# Nanobody design against a Sphingomonas JAB domain-containing protein

A phenylalanine on a short helix was the landmark of this site on the JAB domain-containing protein from Sphingomonas. Small hydrophobic residues surrounded it, with an aspartate at one end, an arginine at the other and a strand nearby.

Target sequence: MKLAISSCVIELVQSASKQARPNEACGLLFGTTDRIGRATIAANVAPDPRRHFEIDPAALFVALRAERAGGERLAGYWHSHPSGIARPSATDLAMAAPDGRLWLIEADGELTAWRAPASPGDTFRPVDWVID

Starting nanobody: QWQLVESGGGLVQAGGSLRLSCTASGFTISTAGIAWYRQTAGNEREWVAFIFDDGEAHYAKSVKGRFTISRDNAKNTVYLQMNSLKPEDTAVYYCATSRSSDWTDADDRYWGQGTPVTVSS

Predicted complex (target, then binder):
Amino acid sequence: MKLAISSCVIELVQSASKQARPNEACGLLFGTTDRIGRATIAANVAPDPRRHFEIDPAALFVALRAERAGGERLAGYWHSHPSGIARPSATDLAMAAPDGRLWLIEADGELTAWRAPASPGDTFRPVDWVID
Amino acid sequence: QWQLVESGGGLVQAGGSLRLSCTASGFTISTAGIAWYRQTAGNEREWVAFIFDDGEAHYAKSVKGRFTISRDNAKNTVYLQMNSLKPEDTAVYYCATSRSSDWTDADDRYWGQGTPVTVSS
Repeated sequence: MKLAISSCVIELVQSASKQARPNEACGLLFGTTDRIGRATIAANVAPDPRRHFEIDPAALFVALRAERAGGERLAGYWHSHPSGIARPSATDLAMAAPDGRLWLIEADGELTAWRAPASPGDTFRPVDWVID
Repeated sequence: QWQLVESGGGLVQAGGSLRLSCTASGFTISTAGIAWYRQTAGNEREWVAFIFDDGEAHYAKSVKGRFTISRDNAKNTVYLQMNSLKPEDTAVYYCATSRSSDWTDADDRYWGQGTPVTVSS
């Protein structure tokens, strides 16, 4: 079964990515294992945001606490690559939590979807997706 | 109008301690989360600690075990107790809050002016 991504999520990610250049934009994804219906923009607090992203931990902790309390499921993360390569970088792999969550990566308007490694030693696995 | 004012920064020897204060005016912190960030020259602000309205606290790995965030709602103030200070802790320290409860809208973010901390070796 393919992952469905709402058109409003795609538009938010593409617009925020364009506006953040030359910095990486980033944020959170909400939905189910097979559908992403909502995204947010989070501050990129990495020391060098032109080359890296770090989602502001305040936003992340609030989302995780809300999910634990029965609120909207945090399905994953998104970020942009001003480099133009819509694939996980070596830095993305090194920094990814082994949580199996969804990652959307934007570059020059292109979006790709990936599953984060579920355990140490694994790598990102590509995910086919369709607009919902 | 919402304001945050940091105080308590200064010069301290490595291994020493400082307590920073973040006092709010124009709103009550009793229902607000408060975060501390720090910034060194040429870099963006780095997250340091976060405290929820009910006192649940989280820390960056670099400060966990050395720094403690706490709140005093009666004084409308959040504190950052910094112990075992290292030269790497040298930065301008800022507190921040967000009007939006999910902390994702930058236009709802309110910052203090910052308080400088210098840790000499």

All structures and binding effects here were computed, not measured. Numbering is sequential along each chain and follows no antibody scheme.

Initially, binder W47, F50, F52, H58 and W103 covered the helix around target F61. Acidic CDR2 residues paired with target R65, while binder Y37 and R109 engaged target D56. Each step modified the incumbent, the best design so far.

Step 1. The replacements were F to L at position 52 and D to E at position 102. F52, in CDR2, had rested on target F61, V62 and R65; D102, in CDR3, had grazed target T40, A59 and V62. The predicted consequence was weakened binding. The pose changed, with L52 meeting target F61, L64 and R68, perhaps because the flat ring had helped seat the helix.

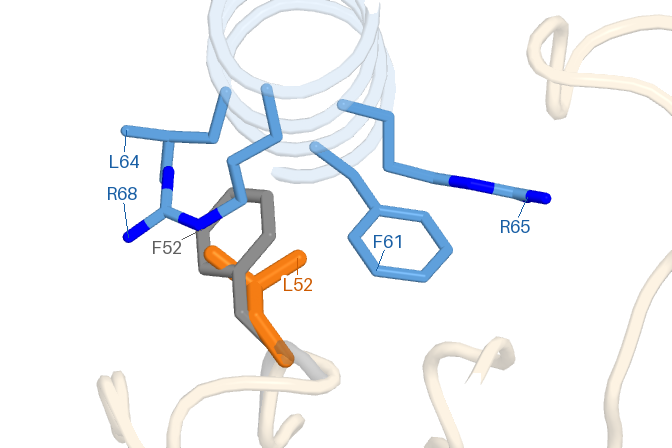
F to L at position 52 near target F61, L64, R65 and R68, with the old binder laid onto the new pose (old side chain gray, new orange, target blue). Only one of the repeated predictions is pictured each time, with dashes for its possible hydrogen bonds; the text goes by what most predictions agree on, which may be fewer bonds.

Step 2. H to F at position 58 changed a CDR2 ring lying against target F61, and R to Y at position 109 changed a CDR3 residue salt-bridged to target D56. With these replacements, modelled binding improved, and both were kept. F58 still met target F61, and Y109 hydrogen-bonded to target D56. A less polar ring may have suited the target phenylalanine, though either replacement could have been responsible.

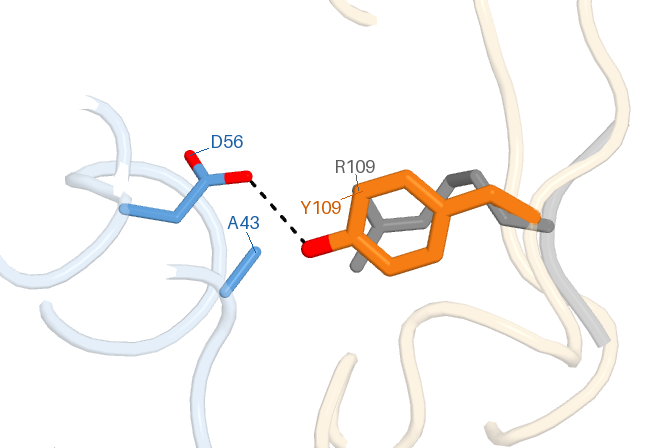
R to Y at position 109, beside target A43 and D56.

Step 3. D to W at position 105 accompanied Y to H at position 109. D105 had brushed target I41, and Y109 had hydrogen-bonded to target D56. The variant was predicted to be looser than the incumbent. W105 made a backbone hydrogen bond with target I41 and covered I41 through A43, and binder W103 gained contact with target V62. The shorter H109 hardly reached target D56, a loss that may have outweighed those gains.

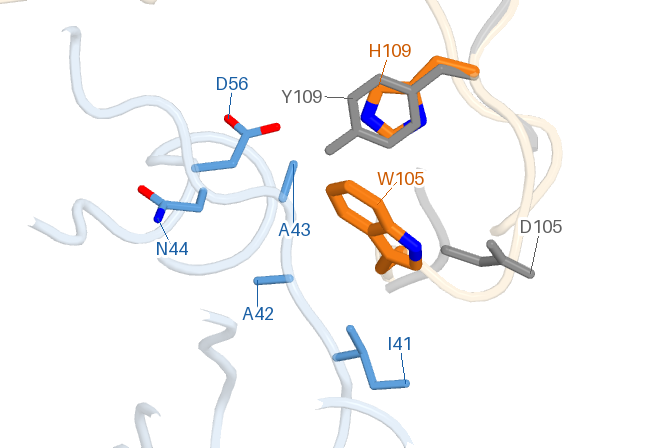
D to W at position 105 and Y to H at position 109, with target I41 through N44 and D56.

Step 4. The replacements were T to S at position 104, which had rested on target T40, and D to Y at position 105, which had skimmed target I41. The expected effect on affinity was beneficial, and both were carried forward. S104 touched the strand only lightly, while Y105 lay against target I41 and hydrogen-bonded to it, backbone to backbone. Binder E44 gained a similar bond with target P47. These main-chain links plausibly anchored the interface.

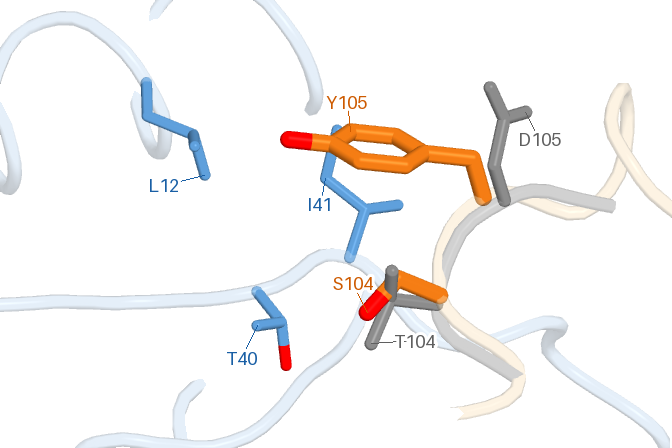
T to S at position 104 and D to Y at position 105, with target L12, T40 and I41.

Step 5. F to W at position 52 and F to L at position 58 altered two rings on target F61, the first also spanning target V62 and R65. The computed consequence was greatly weakened binding. No reliable pose emerged, so a poorer fit around target F61 remained conjecture.

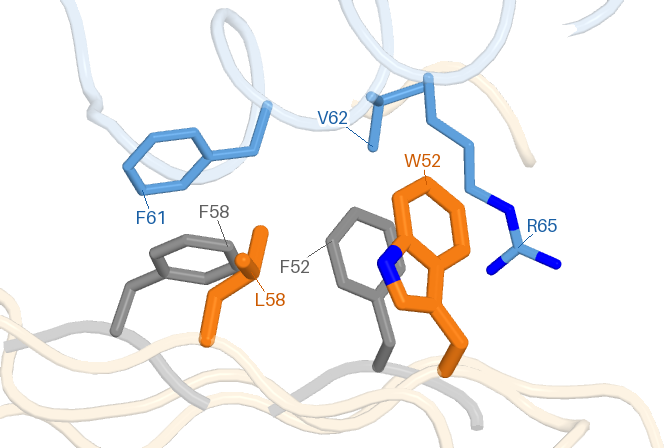
F to W at position 52 and F to L at position 58, with target F61, V62 and R65.

Step 6. W to Y at position 103 came with S to G at position 104. W103 had covered target A58 and A59, and S104 had grazed target T40 and I41. With this pair, predicted binding weakened sharply. The binder could not be placed with confidence; a smaller ring or a more flexible backbone may have unsettled CDR3.

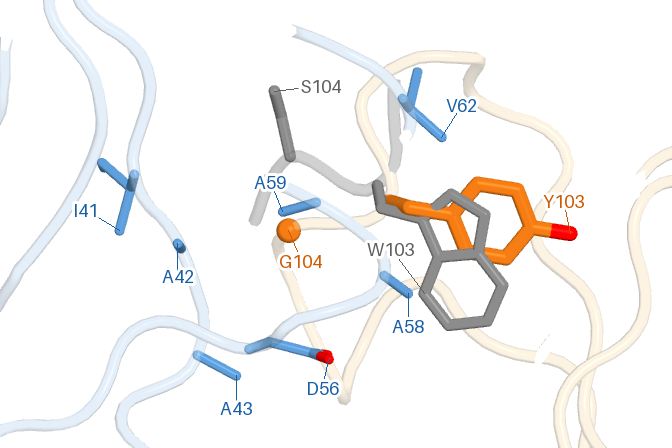
W to Y at position 103 and S to G at position 104, near target I41, A58, A59 and V62.

Step 7. The replacements were I to V at position 29, a CDR1 residue without steady target contact, and E to D at position 56, salt-bridged to target R65. The variant was modelled as roughly on par with the incumbent, which stayed. V29 made no lasting contact either, and the binder's new aspartate kept the bridge, suggesting that charge mattered more than length there.

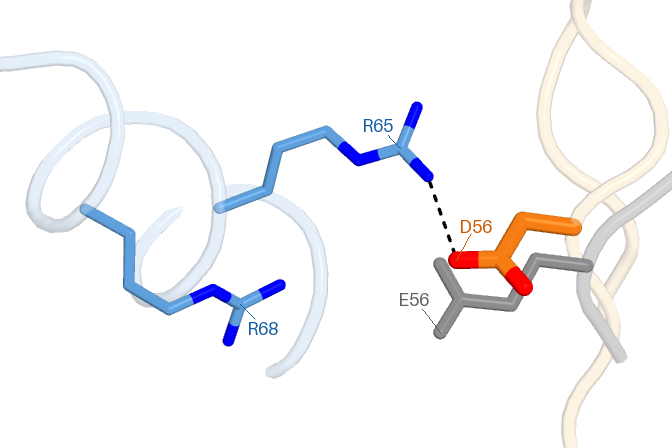
E to D at binder position 56, with target R65 and R68.

Step 8. D to Y at position 102 was paired with Y to L at position 105. D102 had brushed target R38, T40, A59 and V62, while Y105 had held target I41. The predicted effect on affinity was detrimental. Y102 leaned on target R38, and L105 kept the backbone bond while covering target I41 through A43. However, binder E44 lost its bond to target P47 and binder A106 left target A43, possibly cancelling the added packing.

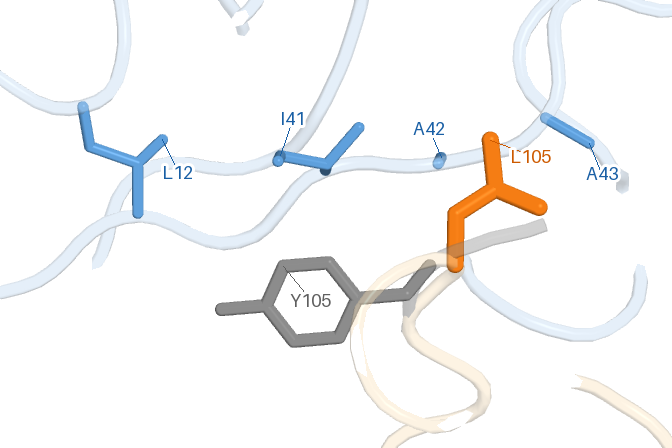
Y to L at position 105, with target L12, I41, A42 and A43.

Step 9. The replacements were D to M at position 53, lightly touching target R65, and W to F at position 103, over target A58 and A59. The modelled consequence was much weaker binding. M53 found no steady partner, while F103 kept both alanines. CDR3 gained strand contacts, but binder E44 lost its bond to target P47. Less ring surface or less negative charge near target R65 could have contributed.

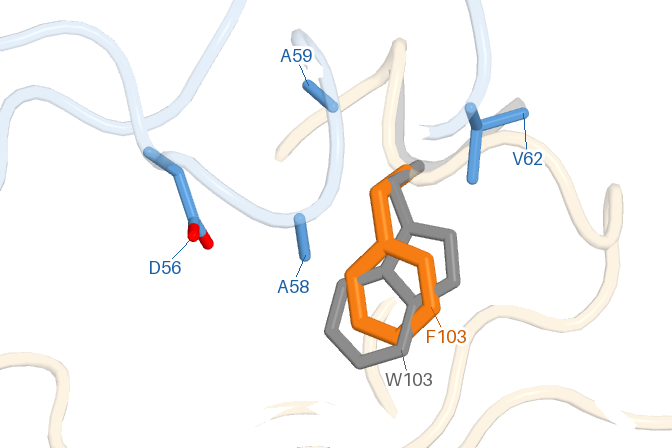
W to F at position 103, with target D56, A58, A59 and V62.

Step 10. W to M at position 103 and Y to W at position 105 changed the residues on the target's helix alanines and I41, respectively. With both, computed binding weakened greatly. M103 only grazed target V62, W105 moved onto the helix, and binder D107 took over the bond to target I41. Contacts with target P47 and A43 were lost. The loop apparently slipped register, putting the new tryptophan in the vacated spot.

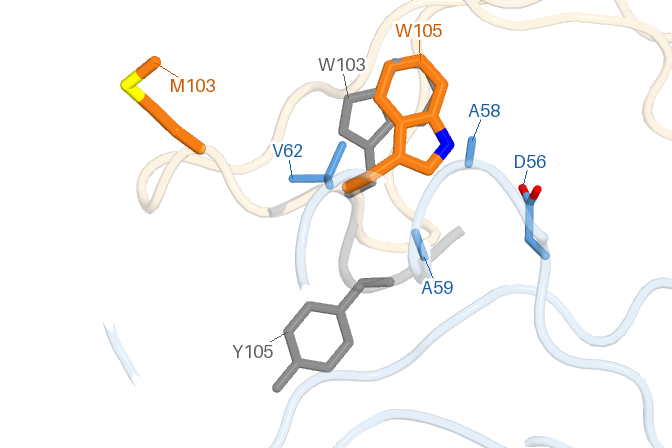
W to M at position 103 and Y to W at position 105 near target A58, A59 and V62, with the old binder laid onto the new pose.

Step 11. D to W at position 54 accompanied S to I at position 101. D54 had formed a salt bridge with target R65, and S101 had skimmed target V62. The variant was predicted to be far looser than the incumbent. It had no dependable pose, though trading a charge pair for bulk was a plausible cause.

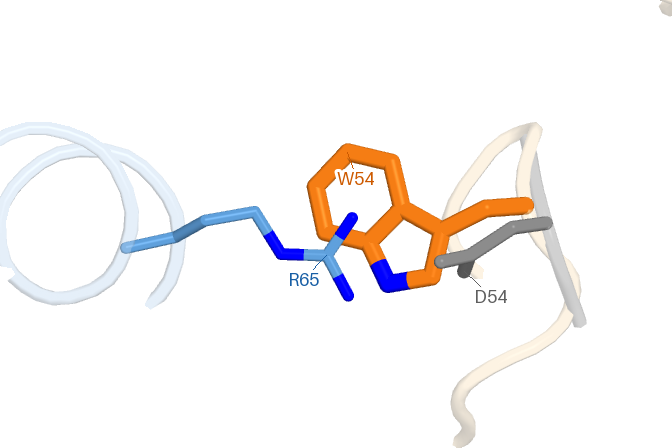
D to W at position 54, overlaid on the earlier pose beside target R65.

Step 12. The replacements were Y to I at position 105, which had packed against and bonded to target I41, and D to G at position 107, which had no steady contact. The expected effect on affinity was beneficial, making this the incumbent. I105 kept only the backbone bond, and G107 gained no partner, so contacts did not explain the gain. Isoleucine's preference for strands or glycine's backbone freedom may have helped.

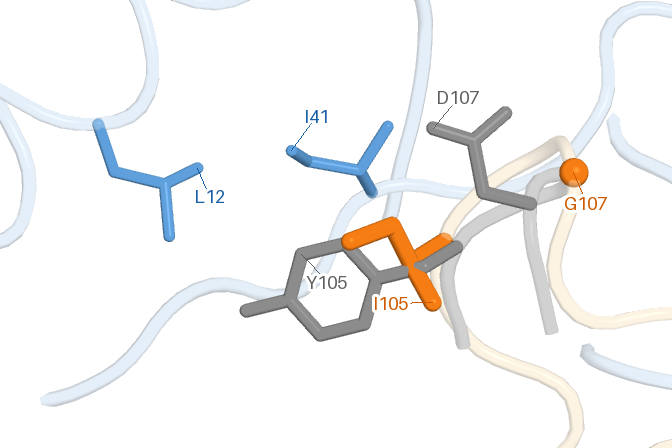
Y to I at position 105 and D to G at position 107, with target L12 and I41.

Step 13. F to Y at position 50 and F to W at position 52 enlarged two CDR2 rings. F50 had covered target A58 and V62, and F52 target F61, V62 and R65. The predicted consequence was greatly weakened binding. W52 kept its partners, but Y50 scarcely reached its own, and binder E44 left target P49. This hydrophobic patch may have lacked room for a hydroxyl or a larger ring.

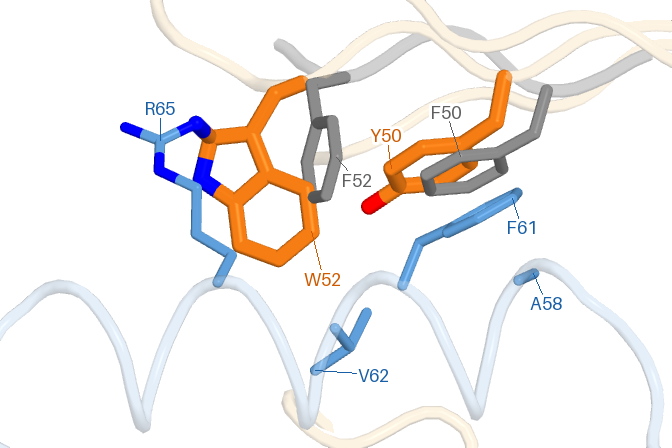
F to Y at position 50 and F to W at position 52, with target A58, F61, V62 and R65.

Step 14. F to M at position 58 came with D to A at position 102. F58 had lain against target F61, and D102 had brushed target R38, T40, A59 and V62. With these, modelled binding weakened sharply. M58 still met target F61, A102 lost touch with the strand, and binder D53 and Y109 gained contacts with target R65 and D56, respectively. The contacts explained little, though ring-to-ring packing may have been missed.

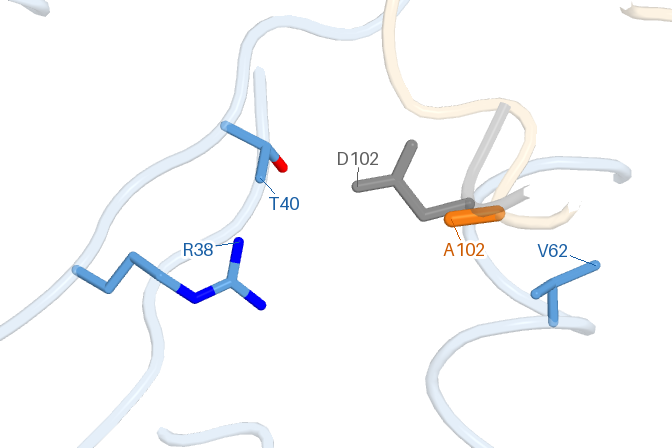
D to A at position 102, with target R38, T40 and V62.

Step 15. The replacements were S to G at position 101, grazing target V62, and I to Y at position 105, backbone-bonded to target I41. The variant was computed to be looser than the incumbent. Both contacts survived and Y105 added packing on target I41, so the cost perhaps lay in loop conformation.

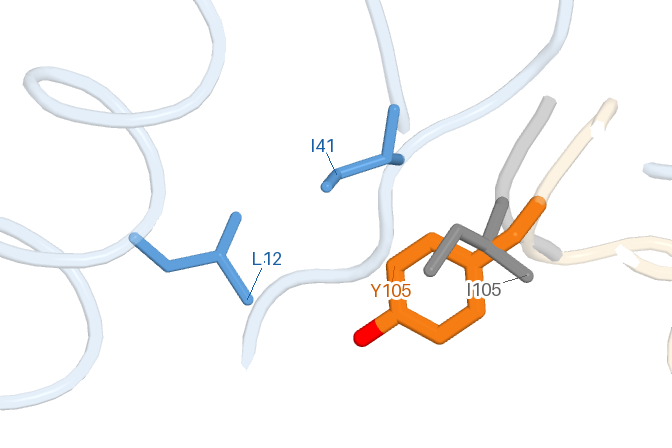
I to Y at position 105, with target L12 and I41.

Step 16. F to D at position 52 accompanied I to F at position 105. F52 had spanned target F61, V62 and R65, and I105 had bonded to target I41. The predicted effect on affinity was strongly detrimental. D52 formed a salt bridge with target R65 but left the hydrophobic pair, and F105 lost the backbone bond. The new charge pair seemingly could not repay those losses.

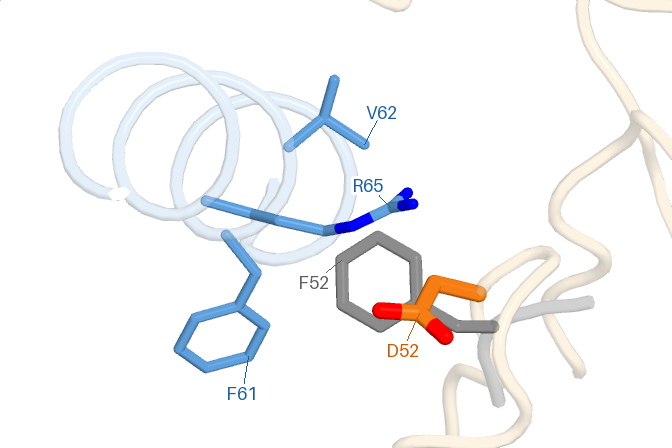
F to D at position 52, with target F61, V62 and R65.

Step 17. The replacements were G to N at position 33, in CDR1 without steady contact, and W to Y at position 103, covering target A58, A59 and V62. The computed consequence was weakened binding. Y103 kept those partners, N33 brushed target V62, and CDR3 added packing on target T40 and A42. The contacts offered no clear reason, though tyrosine may have covered the helix less fully.

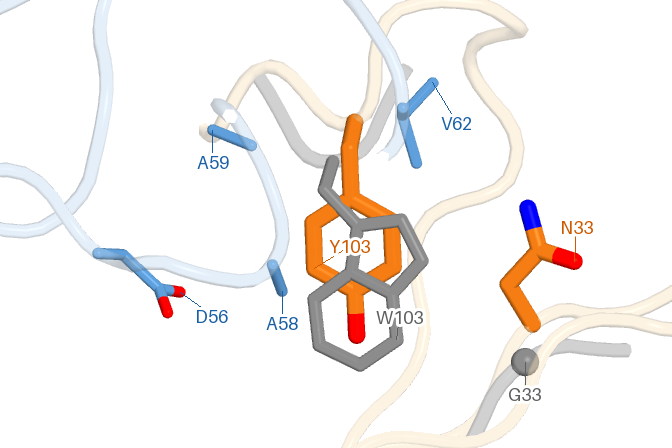
G to N at position 33 and W to Y at position 103, with target D56, A58, A59 and V62.

Step 18. E to W at position 56 and F to M at position 58 changed a salt-bridge partner of target R65 and a ring on target F61. With this pair, predicted binding weakened greatly. No trustworthy pose was found; losing the charge, the ring or both may have been responsible.

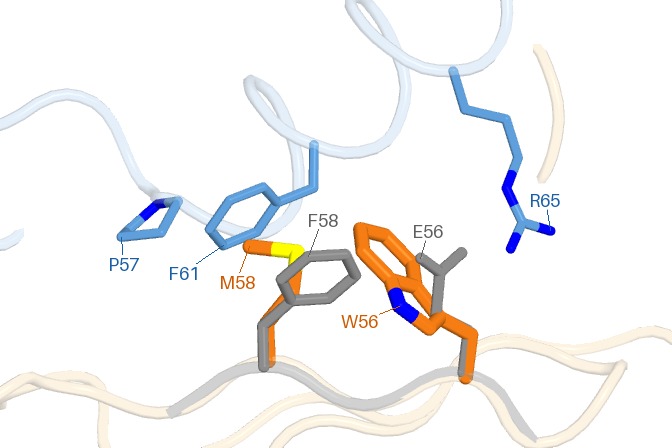
E to W at position 56 and F to M at position 58, overlaid on the earlier pose near target P57, F61 and R65.

The best design came from step 12 and was predicted to bind far better than the start. It carried F58, S104, I105, G107 and Y109.

Final nanobody: QWQLVESGGGLVQAGGSLRLSCTASGFTISTAGIAWYRQTAGNEREWVAFIFDDGEAFYAKSVKGRFTISRDNAKNTVYLQMNSLKPEDTAVYYCATSRSSDWSIAGDYYWGQGTPVTVSS

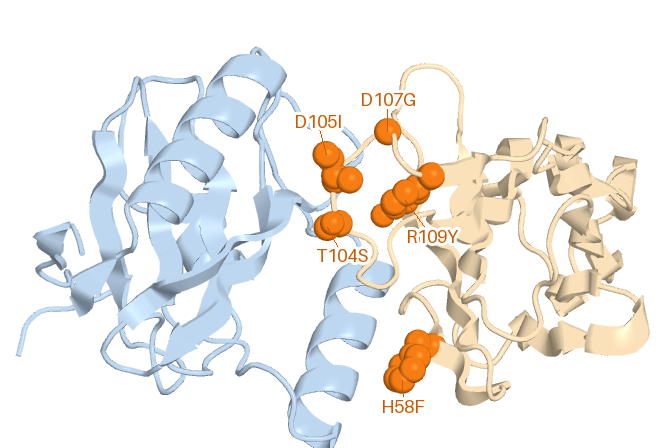
The final complex, with the target pale blue, the binder pale orange and side chains differing from the start as orange spheres.

Replacements always came in pairs, so preferences at single positions were inferences. The predictions favored an aromatic cover for the target helix: binder W47, F52 and F58 around target F61, with binder F50 and W103 over target A58 and V62. They favored acids at binder positions 54 and 56 facing target R65, and hydrogen-bonding tyrosines at 37 and 109 facing target D56, although Y37 and W47 were never varied. At the strand they favored a backbone bond from position 105 to target I41, best with isoleucine alongside S104 and G107, and extra side-chain packing there was no guarantee of improvement. They disfavored variants that resized the rings at 50, 52 or 103, made 58 aliphatic, or put tryptophan in place of the acids facing target R65.